Student: The target is a DUF3806 domain-containing protein from Sporichthya.

Target sequence: MRAFTRGLFRQAPSEADTADAMRALAEVFMRGAEGFAWDGADVARLDEVCDQYLIPGQRTMSTRQALSARMGAYVGELLVRNAGGRWVYDEACRSAAVELPSGHRVFPAERVAQRIAVGHHYSVAEFYRATLAGDLLSYPHRQAG

Starting minibinder: QDEEFRELLEFFYDLFFSGDDGFFDRDLFRRLFRAMRRMFGGDDEDFDEDFDEFERLFFDRFR

Tutor: All structures and binding outcomes here are computed predictions, not measurements.

Student: The first step makes Gly19→Tyr and Phe23→Leu in a binder loop. What happens?

Tutor: Gly19 grazes target Tyr53, while Phe23 rests against target Val28, Arg31 and Gly32. The pair ranks worse, so the starting design remains the incumbent. Tyr19 reaches target Gly32 and Arg70, Leu23 only brushes Arg31, and the binder shifts. Lost aromatic packing or added bulk could be responsible.

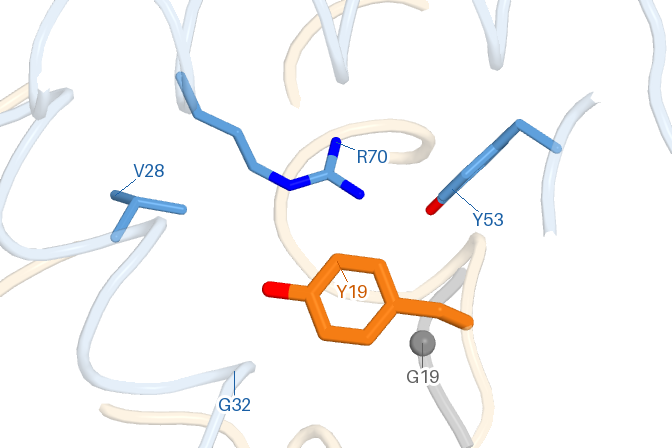
Gly19→Tyr near target Gly32, Tyr53 and Arg70, with the old side chain gray, the new orange and target residues blue. Throughout, dashed lines are the polar contacts of just the one model drawn; the text follows the consensus of the predictions, so the two can differ.

Student: What about Phe11→Leu in helix 1 and Arg37→Glu in helix 2?

Tutor: Phe11 covers target Ala66 and Ala69; Arg37 meets target Phe4. This is a predicted loss. Glu37 still meets Phe4, but Leu11 reaches only Ala66. Those small alanines may need a large partner, though the charge reversal could also matter.

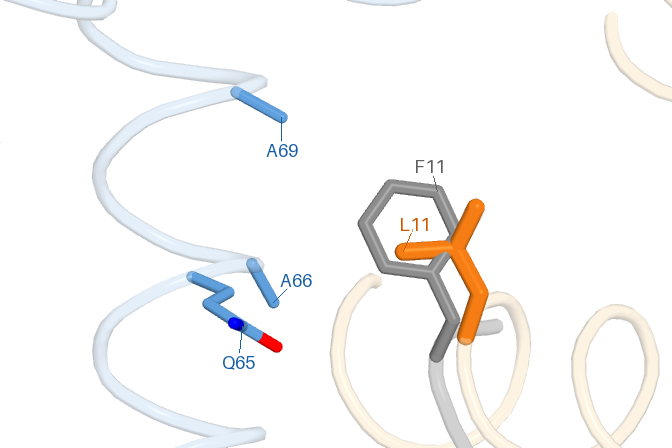
Phe11→Leu beside target Ala66 and Ala69.

Student: And Asp14→Ala, Leu15→Met and Asp25→Ser?

Tutor: In helix 1, Asp14 hydrogen-bonds to target Ser62 and Thr63, and Leu15 touches target Leu25, Ala66 and Arg70. Loop residue Asp25 forms a salt bridge with target Arg31. The variant is predicted to bind worse. Met15 keeps leucine's partners and adds target Val28, so the vanished hydrogen bonds and salt bridge are likelier causes.

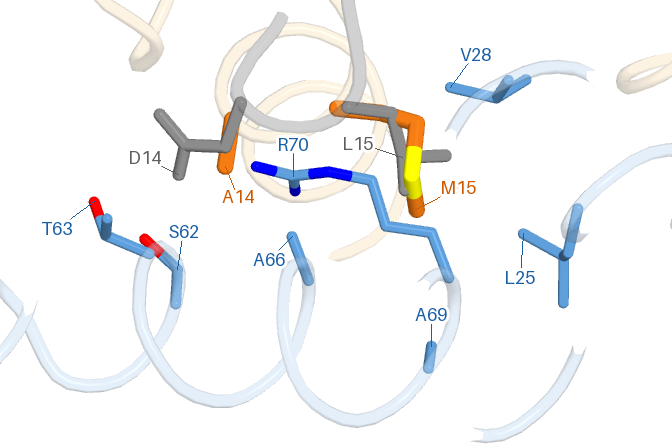
Leu15→Met and Asp14→Ala near target Leu25, Ser62, Thr63 and Ala66.

Student: How do Glu10→Thr and Leu15→Arg fare in helix 1?

Tutor: Glu10 only skims target Ser62, whereas Leu15 sits against target Leu25, Ala66 and Arg70. The predicted loss is large, and no reliable binding arrangement emerges. Plausibly, a positive charge suits neither that greasy patch nor neighboring Arg70.

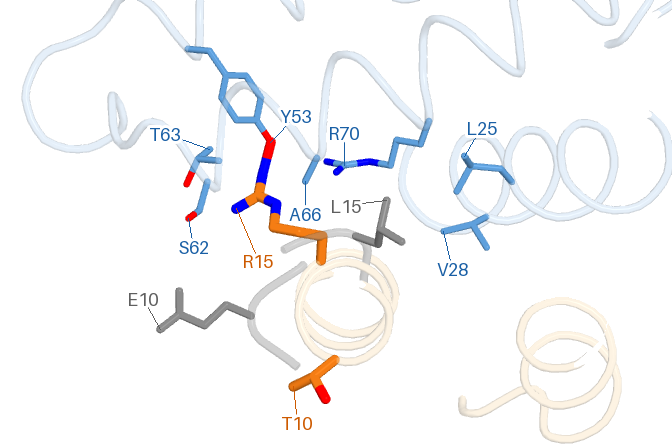
Leu15→Arg and Glu10→Thr with target Leu25, Ser62, Ala66 and Arg70.

Student: What follows from Glu4→Arg, Asp14→Glu and Leu28→Asp?

Tutor: Glu4 in helix 1 has no stable partner, Asp14 bonds to target Ser62 and Thr63, and Leu28 in helix 2 contacts target Ala24, Glu27 and Val28. This ranks far worse. Arg4 grazes target Leu8, and Glu14 still bonds to Thr63. Asp28 trades leucine's contacts for a salt bridge to target Arg31, probably poor compensation for hydrophobic packing.

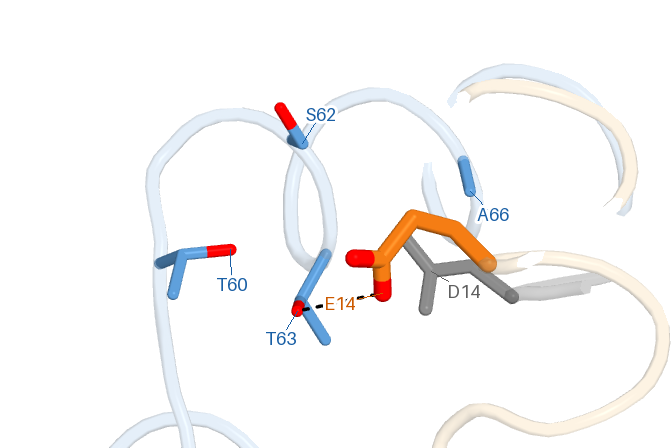
Asp14→Glu beside target Ser62 and Thr63.

Student: Suppose the substitutions are Phe5→Trp, Phe23→Leu and Arg38→Glu.

Tutor: Phe5 in helix 1 touches target Met1 and Thr5, Phe23 covers the target's Val28 patch, and Arg38 in helix 2 pairs with target Asp17. Predicted binding is much worse, with no dependable placement. Glu38 may repel Asp17, compounding the removal of the Phe23 ring.

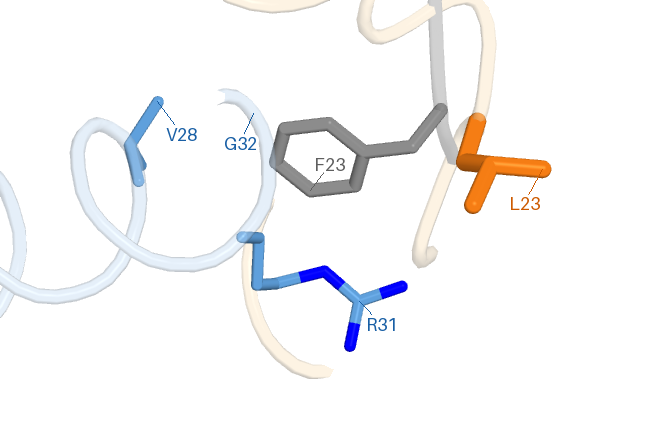
Phe23→Leu with target Val28, Arg31 and Gly32.

Student: What of Asp14→Asn, Arg37→Met and Glu53→Trp?

Tutor: Asp14 engages target Ser62 and Thr63, Arg37 target Phe4, and Glu53, in helix 3, target Met1. The combination ranks worse. Asn14 keeps the Ser62 bond and swaps the Thr63 bond for a backbone one with target Arg70. Met37 scarcely reaches Phe4 and Trp53 finds no lasting partner, which may loosen that end of the interface.

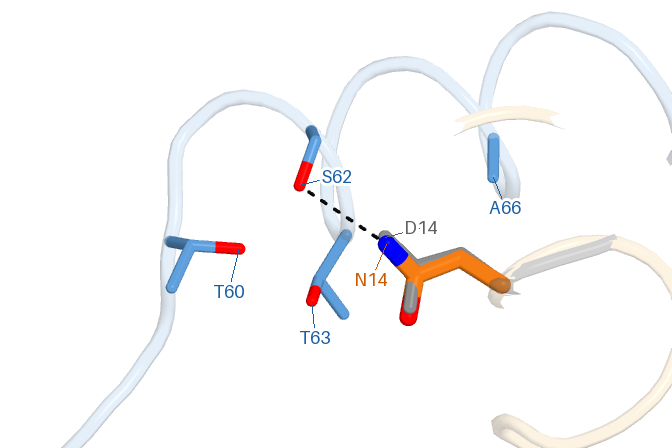
Asp14→Asn near target Ser62 and Thr63.

Student: And Gly19→Leu with Ala35→Arg?

Tutor: Gly19 lightly touches target Tyr53; Ala35 in helix 2 nestles against target Asp20 and Ala21. The result is a large predicted loss, without a trustworthy bound structure. Arginine may not fit alanine's space, or the loop may need glycine's flexibility.

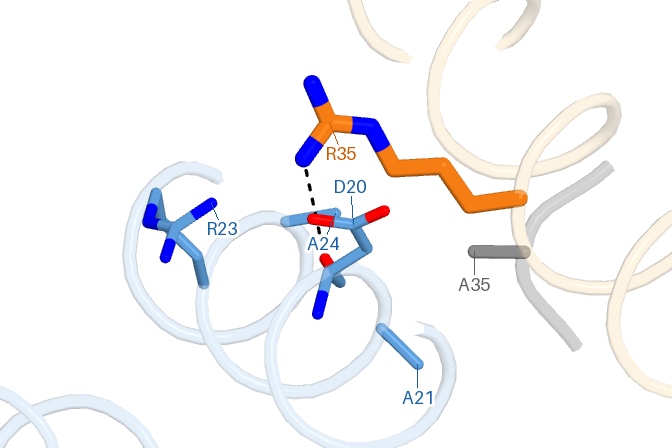
Ala35→Arg beside target Asp20, Ala21 and Ala24.

Student: How about Phe16→Tyr, Asp21→Asn and Phe40→Tyr?

Tutor: Phe16 in helix 1 contacts target Val28, loop residue Asp21 lacks a regular partner, and Phe40 in helix 2 grazes target Phe4. This step ranks far worse. Asn21 meets target Gly32 and Tyr40 settles against Phe4, but Tyr16 nearly leaves Val28, and binder Ser18 loses its bond to target Tyr53. A hydroxyl may be unwelcome beside nonpolar Val28.

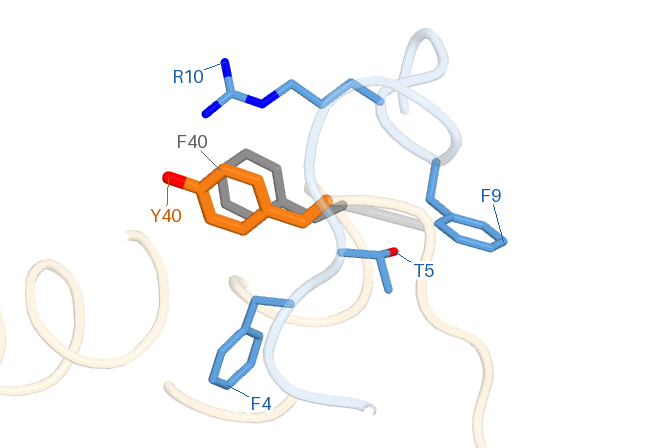
Phe40→Tyr near target Phe4, Thr5 and Phe9.

Student: What do Glu4→Pro, Phe23→Met and Asp50→Asn do?

Tutor: Glu4 has no lasting contact, Phe23 spans target Val28, Arg31 and Gly32, and Asp50 in helix 3 brushes target Met1 and Arg2. The design is predicted to bind far worse. Met23 has only a backbone hydrogen bond with Arg31, the other two lack steady partners, and the bond to target Tyr53 disappears again. Lost ring packing may contribute, as may proline disturbing helix 1.

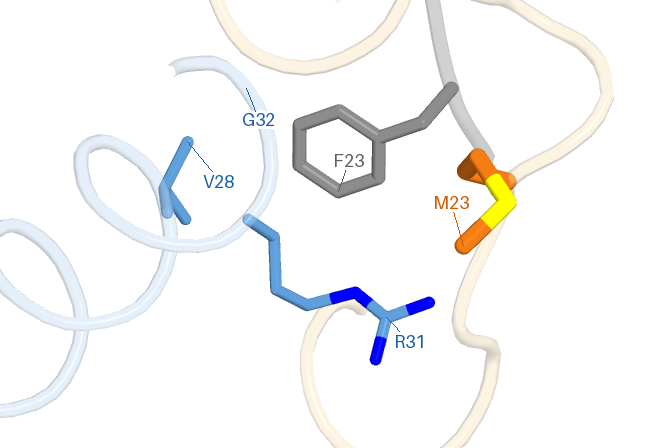
Phe23→Met with target Val28, Arg31 and Gly32.

Student: And Glu4→Gln with Ser18→Gly?

Tutor: Glu4 makes no consistent contact; Ser18, in the loop, hydrogen-bonds to target Tyr53. The ranking is about level, so the incumbent stays. Gly18 bonds to Tyr53 through the backbone, suggesting that serine's side chain is dispensable.

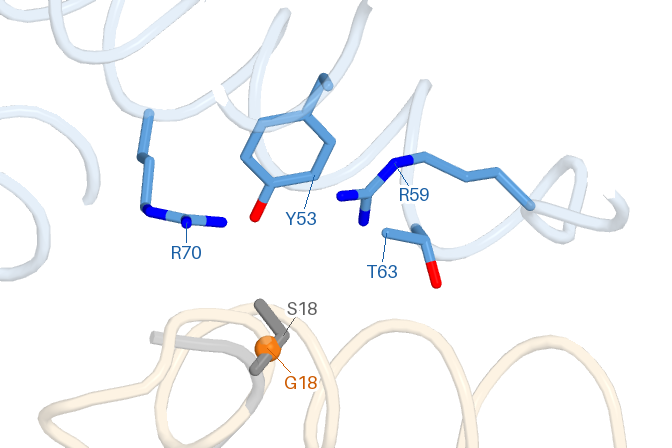
Ser18→Gly near target Tyr53 and Arg59.

Student: What happens with Leu15→Phe and Leu28→Gly?

Tutor: Leu15 meets target Leu25, Ala66 and Arg70; Leu28 meets target Ala24, Glu27 and Val28. A large predicted loss follows, leaving the binder's placement uncertain. Phenylalanine may crowd its site, while glycine removes packing and can destabilize a helix.

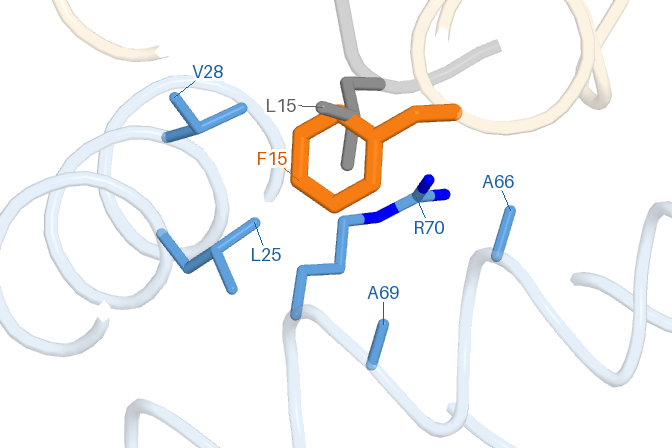
Leu15→Phe among target Leu25, Ala66 and Arg70.

Student: How does Asp14→Asn do alongside Phe23→Tyr?

Tutor: Asp14 bonds to target Ser62 and Thr63, and Phe23 lies over target Val28, Arg31 and Gly32. Predicted binding is essentially unchanged, and neither substitution is kept. Asn14 retains the Ser62 bond, while Tyr23 leans on Arg31 and hydrogen-bonds to it, perhaps offsetting its reduced packing.

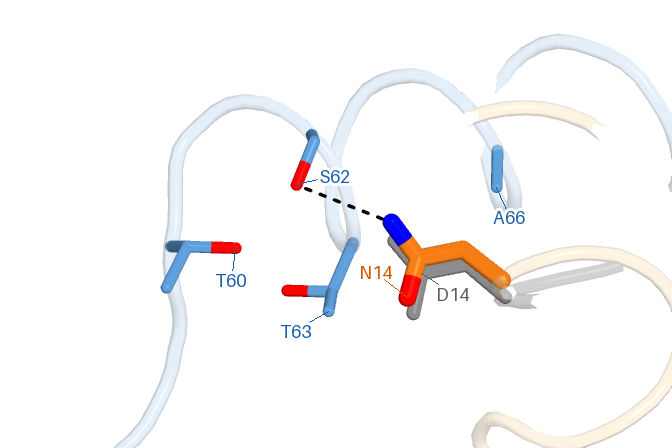
Asp14→Asn with target Ser62, Thr63 and Ala66.

Student: What about Leu8→Met, Arg37→Tyr and Glu53→Asp?

Tutor: Leu8, in helix 1, and Arg37 both touch target Phe4; Glu53 touches target Met1. This ranks worse. Met8 and Tyr37 retain Phe4, Tyr37 adds target Ala3, and the shorter Asp53 hardly reaches Met1. These contacts don't clearly explain the loss.

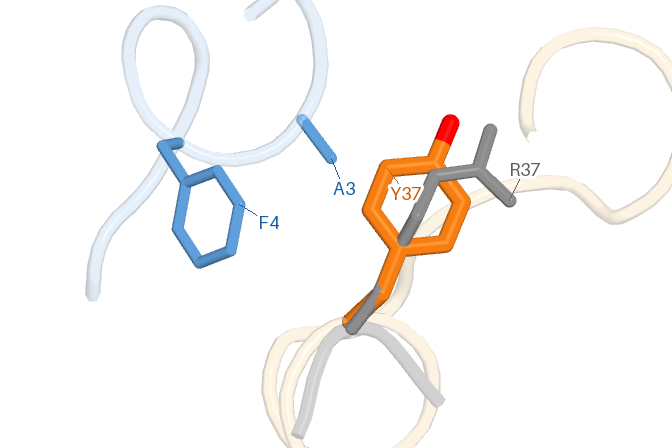
Arg37→Tyr beside target Ala3 and Phe4.

Student: And Ser18→Gly with Leu32→Thr?

Tutor: Ser18 bonds to target Tyr53, and Leu32 in helix 2 rests on target Ala24 and Leu25. The pair is predicted to bind better and becomes the incumbent. Gly18 makes a backbone bond to Tyr53, while Thr32 only skims the target. Binder Met39 gains target Met22 and Tyr89 but leaves Asp17. Since Gly18 appeared earlier without a gain, the smaller threonine may be letting helix 2 settle differently, though it is never tested alone.

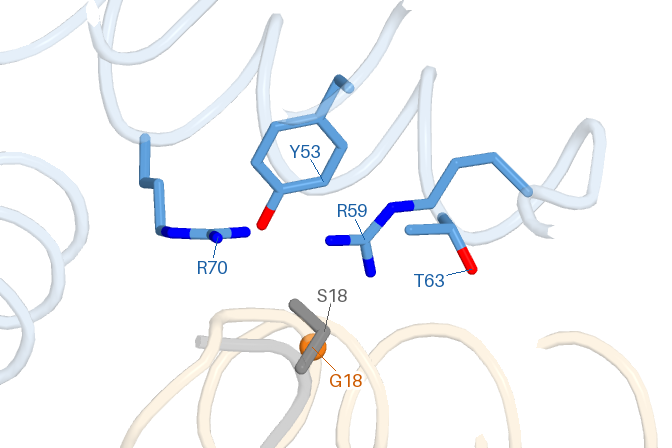
Ser18→Gly beside target Tyr53, Arg59 and Arg70.

Student: From that incumbent, what do Phe5→Trp, Phe40→Met and Gly42→Glu give?

Tutor: Phe5 contacts target Met1 and Thr5, Phe40 now lies against target Phe4, and loop residue Gly42 has no stable partner. This is a predicted gain, and all three carry forward. Trp5 and Glu42 make no steady target contact, and Met40 just brushes target Gly7. However, binder Met36 gains target Ala21 and Leu25, and binder Leu15 gains target Val28. The benefit may be indirect, and no single substitution can be credited.

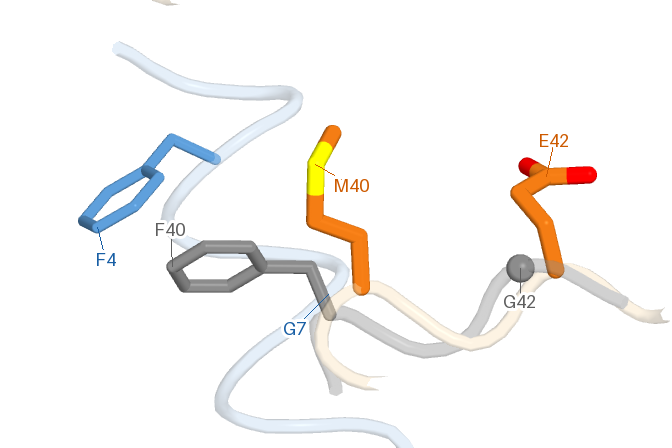
Phe40→Met and Gly42→Glu with target Phe4 and Gly7.

Student: Which design ranks best overall?

Tutor: The one carrying Phe5→Trp, Ser18→Gly, Leu32→Thr, Phe40→Met and Gly42→Glu. It is predicted to bind better than the start, with a confidently modelled interface.

Final sequence: QDEEWRELLEFFYDLFFGGDDGFFDRDLFRRTFRAMRRMMGEDDEDFDEDFDEFERLFFDRFR

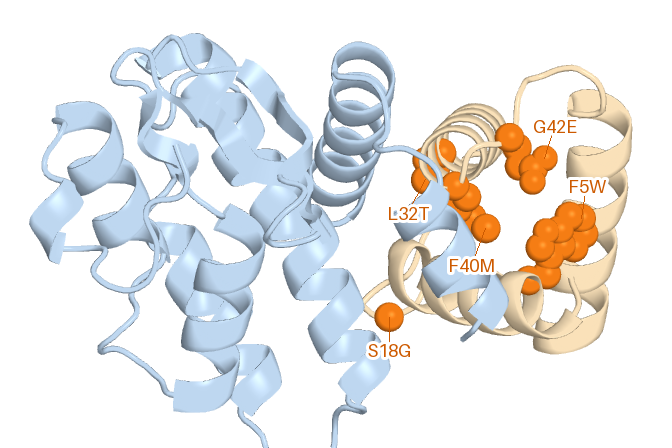
The final complex, with the target pale blue, the binder pale orange and side chains differing from the start as orange spheres.

Student: So what does this target want from a binder?

Tutor: The predictions favor a hydrophobic center. Binder Phe11, Leu15, Phe16 and Leu28 cover the surface around target Leu25, Val28 and Ala66, while the binder's small Ala35 and flexible Met36 and Met39 gather around target Ala21. An aromatic ring seems preferred at binder position 23.

Around that center, they favor matched polar groups: aspartate or asparagine at binder position 14 for target Ser62, and salt bridges from binder Asp20, Asp25, Arg31 and Arg38 to target Arg59, Arg31, Glu27 and Asp17, respectively. Glycine suffices at binder position 18, and smaller side chains are compatible with gains at 32 and 40.

They disfavor designs with charge at binder position 15 or 28, glycine at 28, tyrosine at 16, bulk at 19 or 35, or reversed charge at 38. Because those substitutions come in combinations, each warning is an inference.